Student: The target is 6,7-dimethyl-8-ribityllumazine synthase from Legionellales, with this sequence: MSNQNSVLVISSAYYATLAKKHLQQCEQFLQHSGLTYDIEHVKAGAYELPAVLLQFEKHRPYRGYLLLGLVLEGSTDHYQFIWQHLKECFIQFTLQGKFFGNAIVTASTHALLTERVEQGHRAKEAVEALNYLLNLNAKIKL

The starting binder is a nanobody of 113 residues: DVQLQASGGGSVQAGGSLRLSCVASQNISKFPQLGWYRQVPGSQRERVALIQGDKIYYAGSVEGRFTISRDNAKNSIYLQMNNLKPEDSAVYYCRAQSSSQYWGQGTQVTVSS

The two are predicted to dock like this:
Amino acid sequence: MSNQNSVLVISSAYYATLAKKHLQQCEQFLQHSGLTYDIEHVKAGAYELPAVLLQFEKHRPYRGYLLLGLVLEGSTDHYQFIWQHLKECFIQFTLQGKFFGNAIVTASTHALLTERVEQGHRAKEAVEALNYLLNLNAKIKL
Amino acid sequence: DVQLQASGGGSVQAGGSLRLSCVASQNISKFPQLGWYRQVPGSQRERVALIQGDKIYYAGSVEGRFTISRDNAKNSIYLQMNNLKPEDSAVYYCRAQSSSQYWGQGTQVTVSS
């Protein structure tokens, strides 16, 4: 039996207090869009989000996914490595016909990361894009 | 850290009614999602009714027969189940969710023909 809620929110752990704020904003936008959802709390960072999505796709698929992460851009190759991994996964998900929203917020400093989360622009855009894709799919099948 | 206590289950003949109650240990007005789920042995837990924000959603099989409600003053969530059918037999669980999710212990509903 497939899931009855439309969206799985996959929320990574890093920057816990800020992650909670980000999640609350995503929930508000999901509710406003009429999207029902479940939450999977990942005890890891943004790098692991695609793997969690694939576990659910294999065992208990949702109609769509919302990927929440907070990533400091930093001054190291580690940021570039994480983001390149995510981009490749997102390309593959798109080509496989998976519906997801990218609610990963990045910033060069913690202060800027906090500001971007509090503004809520990434959360809003990710949810609206996901909602559009899900509604488009439903419309085409009519 | 919320405790949910479900009650109101029991045995009833088809066509009958039951009212499930779920009392929370804390204020439920803060939770963006409050709901009732049910599970038959060997199956995944399925959504029966959900309050999400100011909207209510029902499983198609119970729409028109079941009504979810809340009483914030009593920290309680209810499920009124009318015109019960044998297919409604299950363990019913209440759920409250925000950044964390909390489940009641379940209450058995058995509908005999």

How does it sit on the target?

Tutor: Every structure and every shift in binding here comes from computation, with nothing measured. Residues are numbered sequentially along each chain, without an antibody scheme.

The binder's three recognition loops gather along the target stretch from Leu35 to His41, much of it a strand. Gln33 in CDR1 and Gln52 in CDR2 hydrogen-bond to its backbone, while Leu50 and Tyr57, also in CDR2, rest against target Thr36. In CDR3, Arg95 forms a salt bridge with target Asp38, Gln97 touches target Ile39, and the backbone of Ser99 bonds to target His41. Framework residues reach target Gln4, Asn5 and Arg60. This design is our first reference, and each step is compared with the best design up to that point.

Student: Hypothetically, would Leu50Gln make this binder worse at binding the target or better?

Tutor: Worse, by prediction. Leu50 lies against target Thr36, and with glutamine there the binder has no reliable modelled placement. Leucine can cover threonine's methyl group, so a polar amide is plausibly a poorer partner. We keep leucine.

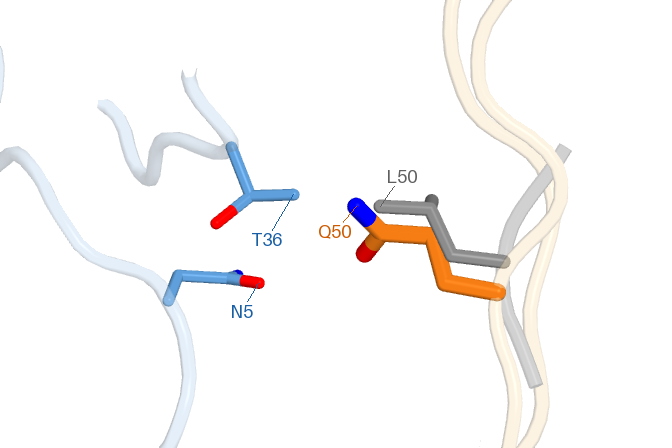
Binder Leu50Gln near target Asn5 and Thr36, with the old side chain gray, the new one orange and target residues blue. In every panel, a dashed line is a polar contact in that particular model; the text counts only contacts that most of the models share.

Student: Choose one label for Gln52Arg: beneficial, detrimental, or neutral.

Tutor: Detrimental, with a large predicted loss. Gln52 fits against target Gln31, Thr36 and Tyr37 and hydrogen-bonds to the backbone of target Leu35. The arginine variant yields no trustworthy complex. Its longer, charged side chain probably cannot make that bond within the same space.

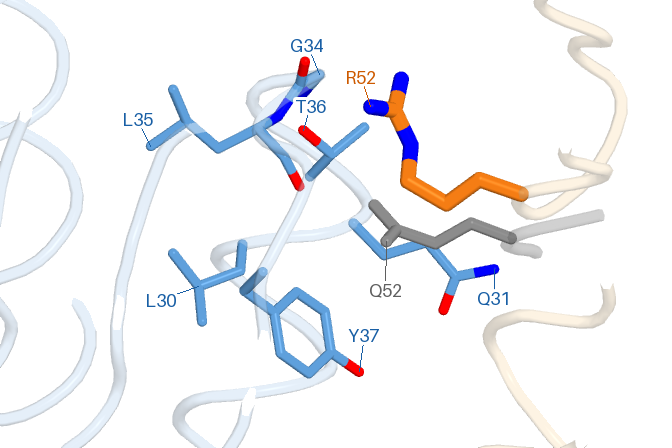
Binder Gln52Arg among target Gln31, Leu35, Thr36 and Tyr37.

Student: Explain how Tyr57Trp changes binding to the target.

Tutor: It sharply erodes predicted binding. Tyr57 leans on target Thr36, whereas tryptophan leaves the binder's position uncertain. Both are aromatic, so the likely trouble is the bulk of the double ring.

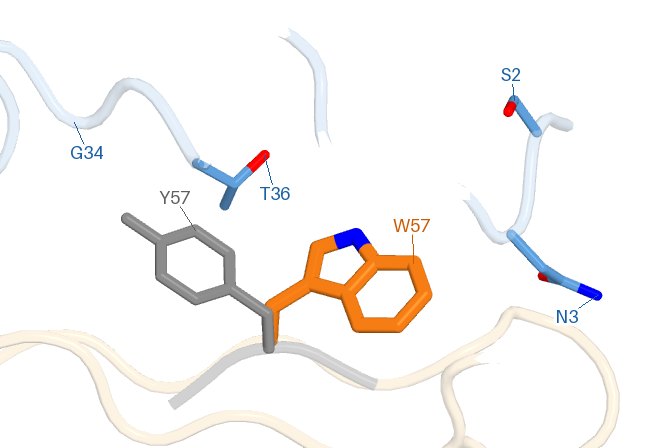
Binder Tyr57Trp with target Ser2, Asn3, Gly34 and Thr36.

Student: I'm thinking about Leu50Ile + Gly53Trp + Arg95Thr. Worth it?

Tutor: Probably not; binding is predicted to fall steeply. In the reference, Leu50 touches target Thr36, Gly53 in CDR2 grazes target Gln31, and Arg95 pairs with target Asp38. No dependable arrangement emerges for the variant. Threonine cannot form that salt bridge, tryptophan adds bulk where there was no side chain, and isoleucine branches closer to the backbone. Any of these could contribute.

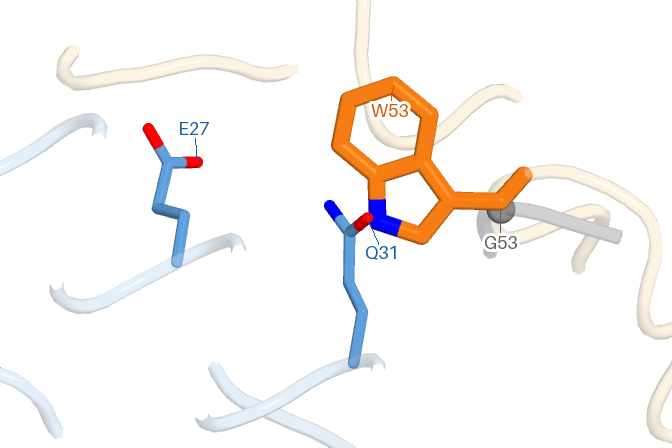
Binder Gly53Trp near target Glu27 and Gln31, with the variant overlaid on the reference pose.

Student: Quick question: does Tyr57His make the binder bind better?

Tutor: Yes, predicted binding goes up. Histidine keeps tyrosine's contact with target Thr36, and new contacts appear elsewhere: binder Pro32 meets target Gln31, binder Gln97 bonds to the backbone of target Tyr37, and binder Ser99 meets target Leu23. A smaller ring may let the loops settle more closely, which also fits the tryptophan result. His57 joins the reference.

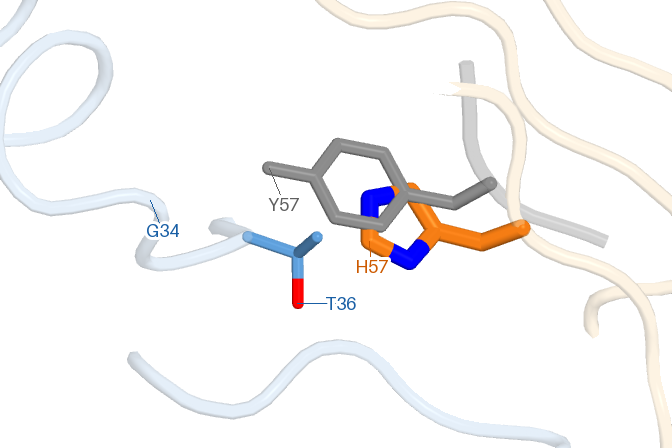
Binder Tyr57His beside target Gly34 and Thr36.

Student: Would Ser29Thr make binding worse or better?

Tutor: Neither, according to the prediction. This CDR1 position has no consistent target contact with either side chain, so the extra methyl group apparently has nothing to engage. Binder Ala59 picks up a contact with target Asn3, without evident benefit. Serine stays.

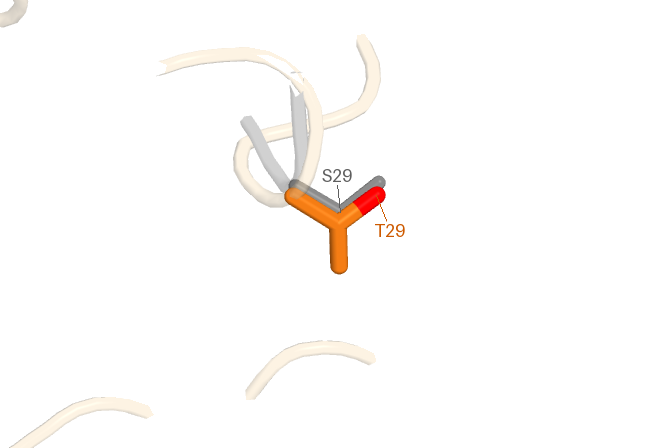
Binder Ser29Thr, with no target residue near enough to draw.

Student: Which label suits Gln97Met: beneficial, detrimental, or neutral?

Tutor: Beneficial for predicted binding. Gln97 bonds to the backbone of target Tyr37 and touches target Ile39. Methionine gives up the bond and lies against both residues, while binder Ser99 gains a hydrogen bond to target Glu27. An aromatic ring and an isoleucine offer a largely nonpolar surface, which probably suits a flexible, hydrophobic side chain better than an amide. Met97 is carried forward with His57.

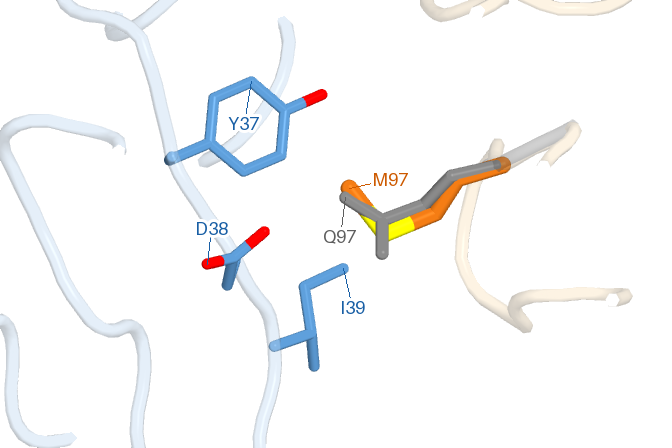
Binder Gln97Met alongside target Tyr37, Asp38 and Ile39.

Student: Briefly, how does Gln33Met + Gln52His + His57Tyr change binding?

Tutor: It erodes predicted binding badly. In the reference, Gln33 and Gln52 bond to the target backbone at Tyr37 and Leu35 respectively, and His57 rests on target Thr36. The variant cannot be placed with confidence. Methionine lacks glutamine's amide, and histidine has a different reach, so both bonds may be at risk. Tyrosine at 57 has already fared worse than histidine, but this step cannot divide the blame.

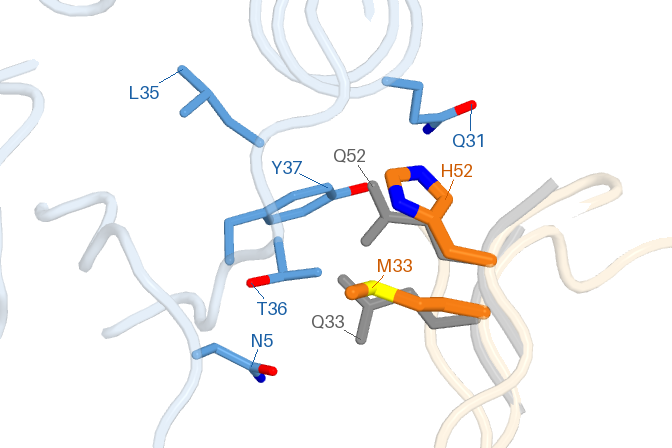
Binder Gln52His and Gln33Met near target Gln31, Leu35, Thr36 and Tyr37, with the variant overlaid on the reference pose.

Student: What about Leu50Phe? Is it worth making?

Tutor: Probably not; a large drop in binding is expected. Leucine's contact with target Thr36 gives way to a complex with no settled geometry. Phenylalanine is hydrophobic too, but its rigid ring may not fit. Together with the glutamine result, this suggests that the position depends on both size and nonpolar character.

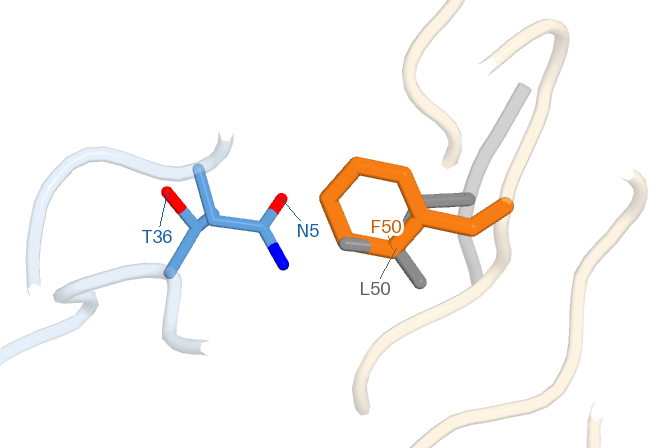
Binder Leu50Phe near target Asn5 and Thr36.

Student: Does Ser99Thr improve binding?

Tutor: No, predicted binding stays about the same. Ser99 touches target Leu23, bonds to target Glu27, and reaches target His41 through its backbone. Threonine keeps the Leu23 contact, adds target Gln24, and uses its backbone for both bonds. The extra packing seems to bring little net advantage, so the reference stands.

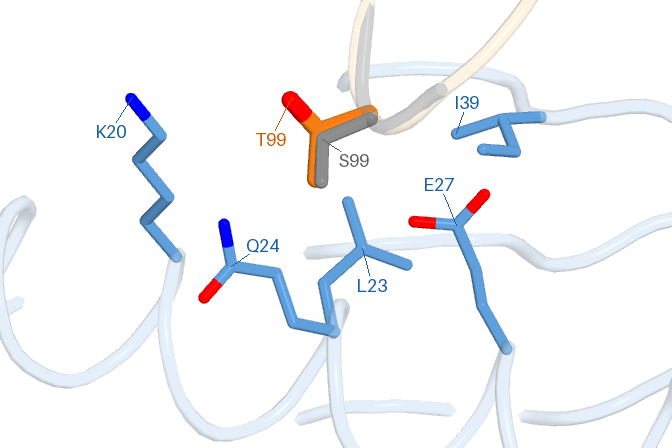
Binder Ser99Thr with target Lys20, Leu23, Gln24 and Glu27.

Student: Hypothetically, is the binder worse or better with Gln101Leu?

Tutor: Much worse, in predicted binding. Neither side chain at this CDR3 position holds a steady contact with the target, yet packing is lost elsewhere: binder Pro32 with target Gln31, binder Arg47 with target Asn3, and binder Gln52 with target Thr36. The position's own contacts don't explain this, though an indirect effect on loop shape is possible. Glutamine stays.

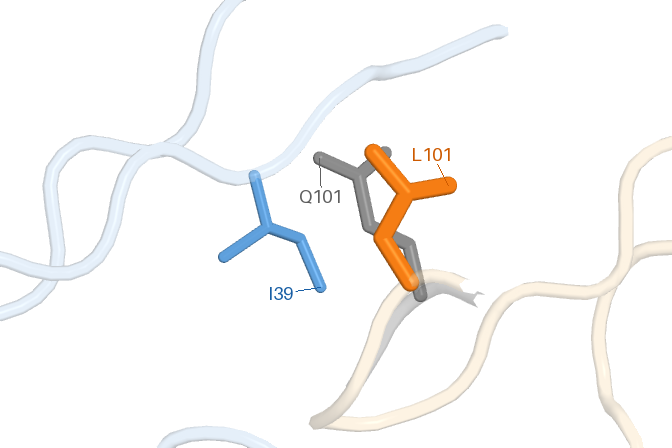
Binder Gln101Leu with target Ile39.

Student: Is Ser100Thr beneficial, detrimental, or neutral?

Tutor: Neutral, as computed. Serine and threonine both just brush target His41 from CDR3. Exchanging one small hydroxyl side chain for another seems to alter little, and the change is not kept.

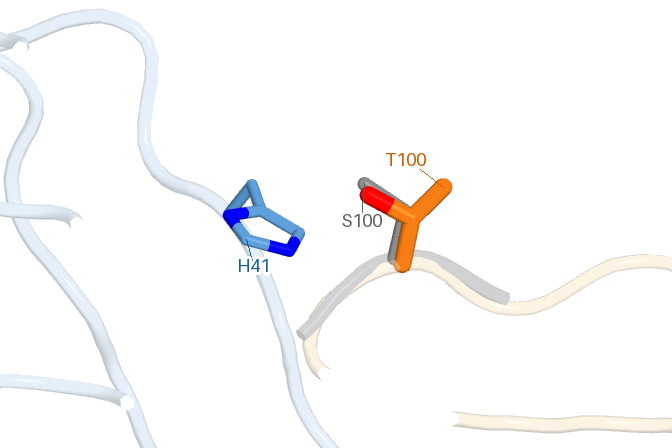
Binder Ser100Thr beside target His41.

Student: What does Pro32Ala + Ser99Gly + Ser100Glu do to binding?

Tutor: It boosts predicted binding. In CDR1, Pro32 rests on target Gln31, while alanine only skims target Glu27, Gln31 and Tyr37. Gly99 loses serine's contact with target Leu23 but bonds through its backbone to target Glu27 and His41. Glu100 lies against target His41, which serine hardly reaches.

Alanine and glycine may give the loops more freedom to adjust, and glutamate offers extra length. No single change can take the credit, and all three enter the reference.

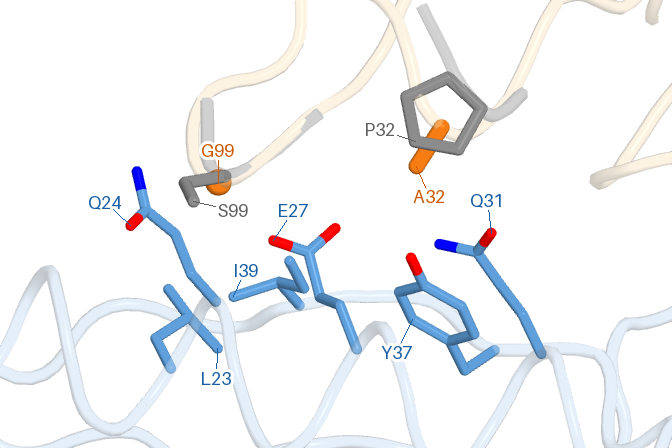
Binder Ser99Gly and Pro32Ala with target Leu23, Glu27, Gln31 and Tyr37.

Student: Would Tyr58Leu + Gly99Trp + Glu100Thr be worth it?

Tutor: Probably not; binding is predicted to fall. Position 58 in CDR2 grazes target Ser2 either way. Trp99 keeps both backbone bonds and adds contacts with target Lys20, Leu23 and Gln24, and binder Ala59 meets target Asn3. Thr100, however, scarcely reaches target His41. The contacts don't single out a cause, but they show that touching more of the target need not help. None of these changes is kept.

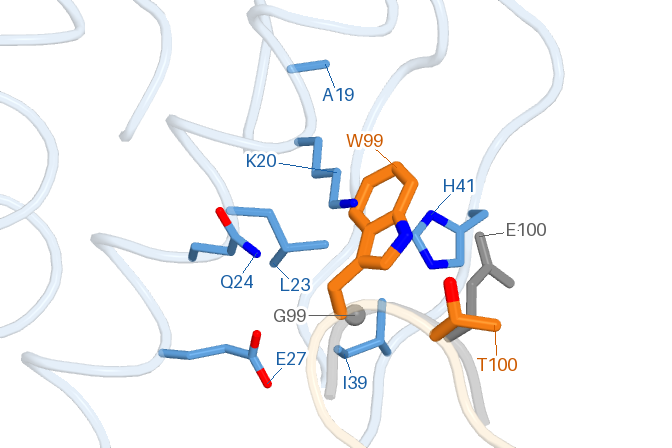
Binder Gly99Trp and Glu100Thr with target Lys20, Leu23, Gln24, Glu27 and His41.

Student: Does Gly99Asp make it bind better?

Tutor: No, it is predicted to bind far worse. Glycine's backbone bonds to target Glu27 and His41, whereas the aspartate variant has no convincing bound arrangement. A carboxylate close to target Glu27 could be repelled. Size alone seems a weaker explanation, since threonine and even tryptophan preserve those bonds.

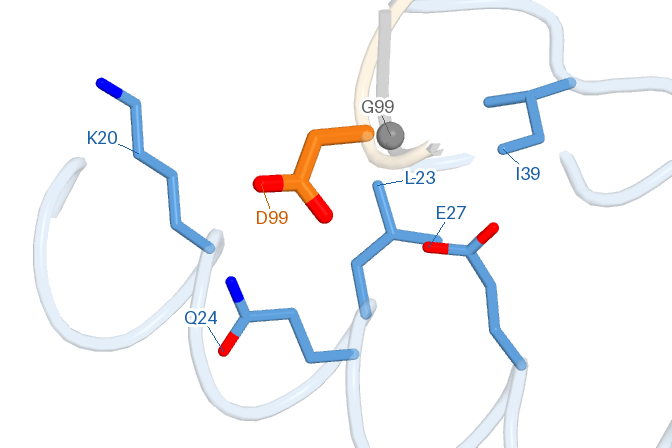
Binder Gly99Asp near target Lys20, Leu23, Gln24 and Glu27, with the variant overlaid on the reference pose.

Student: Would Glu100Leu make binding worse or better?

Tutor: Neither; expected binding is about the same. Leucine lies against target His41 as glutamate does, although binder Gln44 loses a hydrogen bond to the backbone of target His59. This suggests that the contact at 100 needs reach more than negative charge. Glutamate stays.

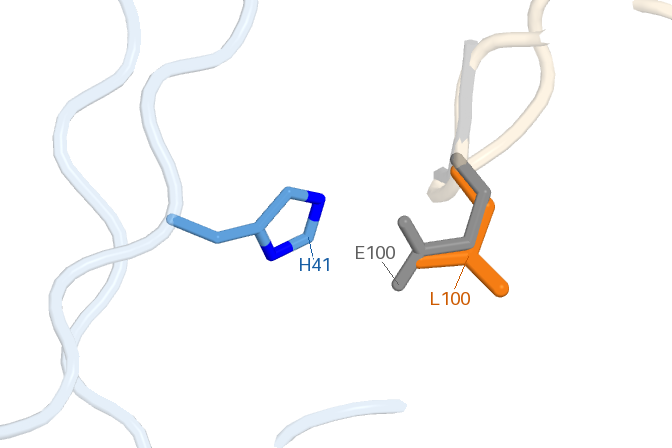
Binder Glu100Leu beside target His41.

Student: Which design comes out best overall?

Tutor: The one carrying Pro32Ala + Tyr57His + Gln97Met + Ser99Gly + Ser100Glu. It is predicted to bind far better than the start, and its interface is modelled with confidence. Its sequence is: DVQLQASGGGSVQAGGSLRLSCVASQNISKFAQLGWYRQVPGSQRERVALIQGDKIHYAGSVEGRFTISRDNAKNSIYLQMNNLKPEDSAVYYCRAMSGEQYWGQGTQVTVSS

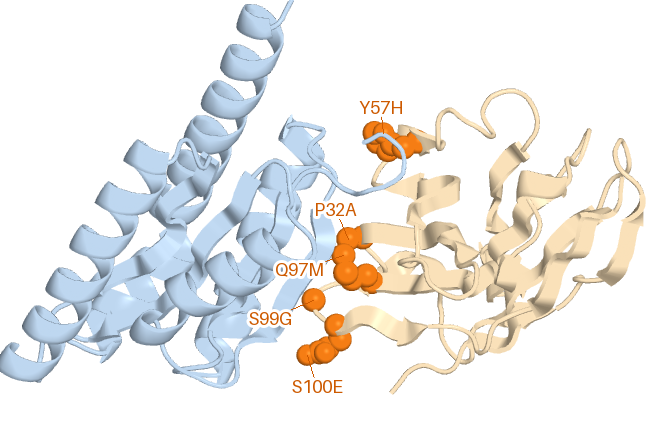
The whole final complex, with the target pale blue, the binder pale orange and side chains that differ from the start as orange spheres.

Student: So what does this target want from a binder?

Tutor: The predictions favor polar anchors and closely fitted packing along the target's Leu35 to His41 stretch. Binder Gln33 and Gln52 supply amides for its backbone, and Arg95 supplies a positive charge for target Asp38, though only Gln52 is tested alone. The framework adds hydrogen bonds from binder Tyr37, Gln44 through Arg47, and Gly60, spread over the target's N-terminal loop, His59 and Arg60; no step changes those positions.

For packing, they favor leucine at binder position 50 and compact histidine at 57 against target Thr36, with hydrophobic methionine at 97 over target Tyr37 and Ile39. Binder position 99 can work through its backbone and suits a small, uncharged residue, while either glutamate or leucine at 100 reaches target His41.

On the binder, they argue against glutamine or phenylalanine at 50, arginine at 52, a larger ring at 57, aspartate at 99, and leucine in place of Gln101, even though that residue makes no steady contact with the target.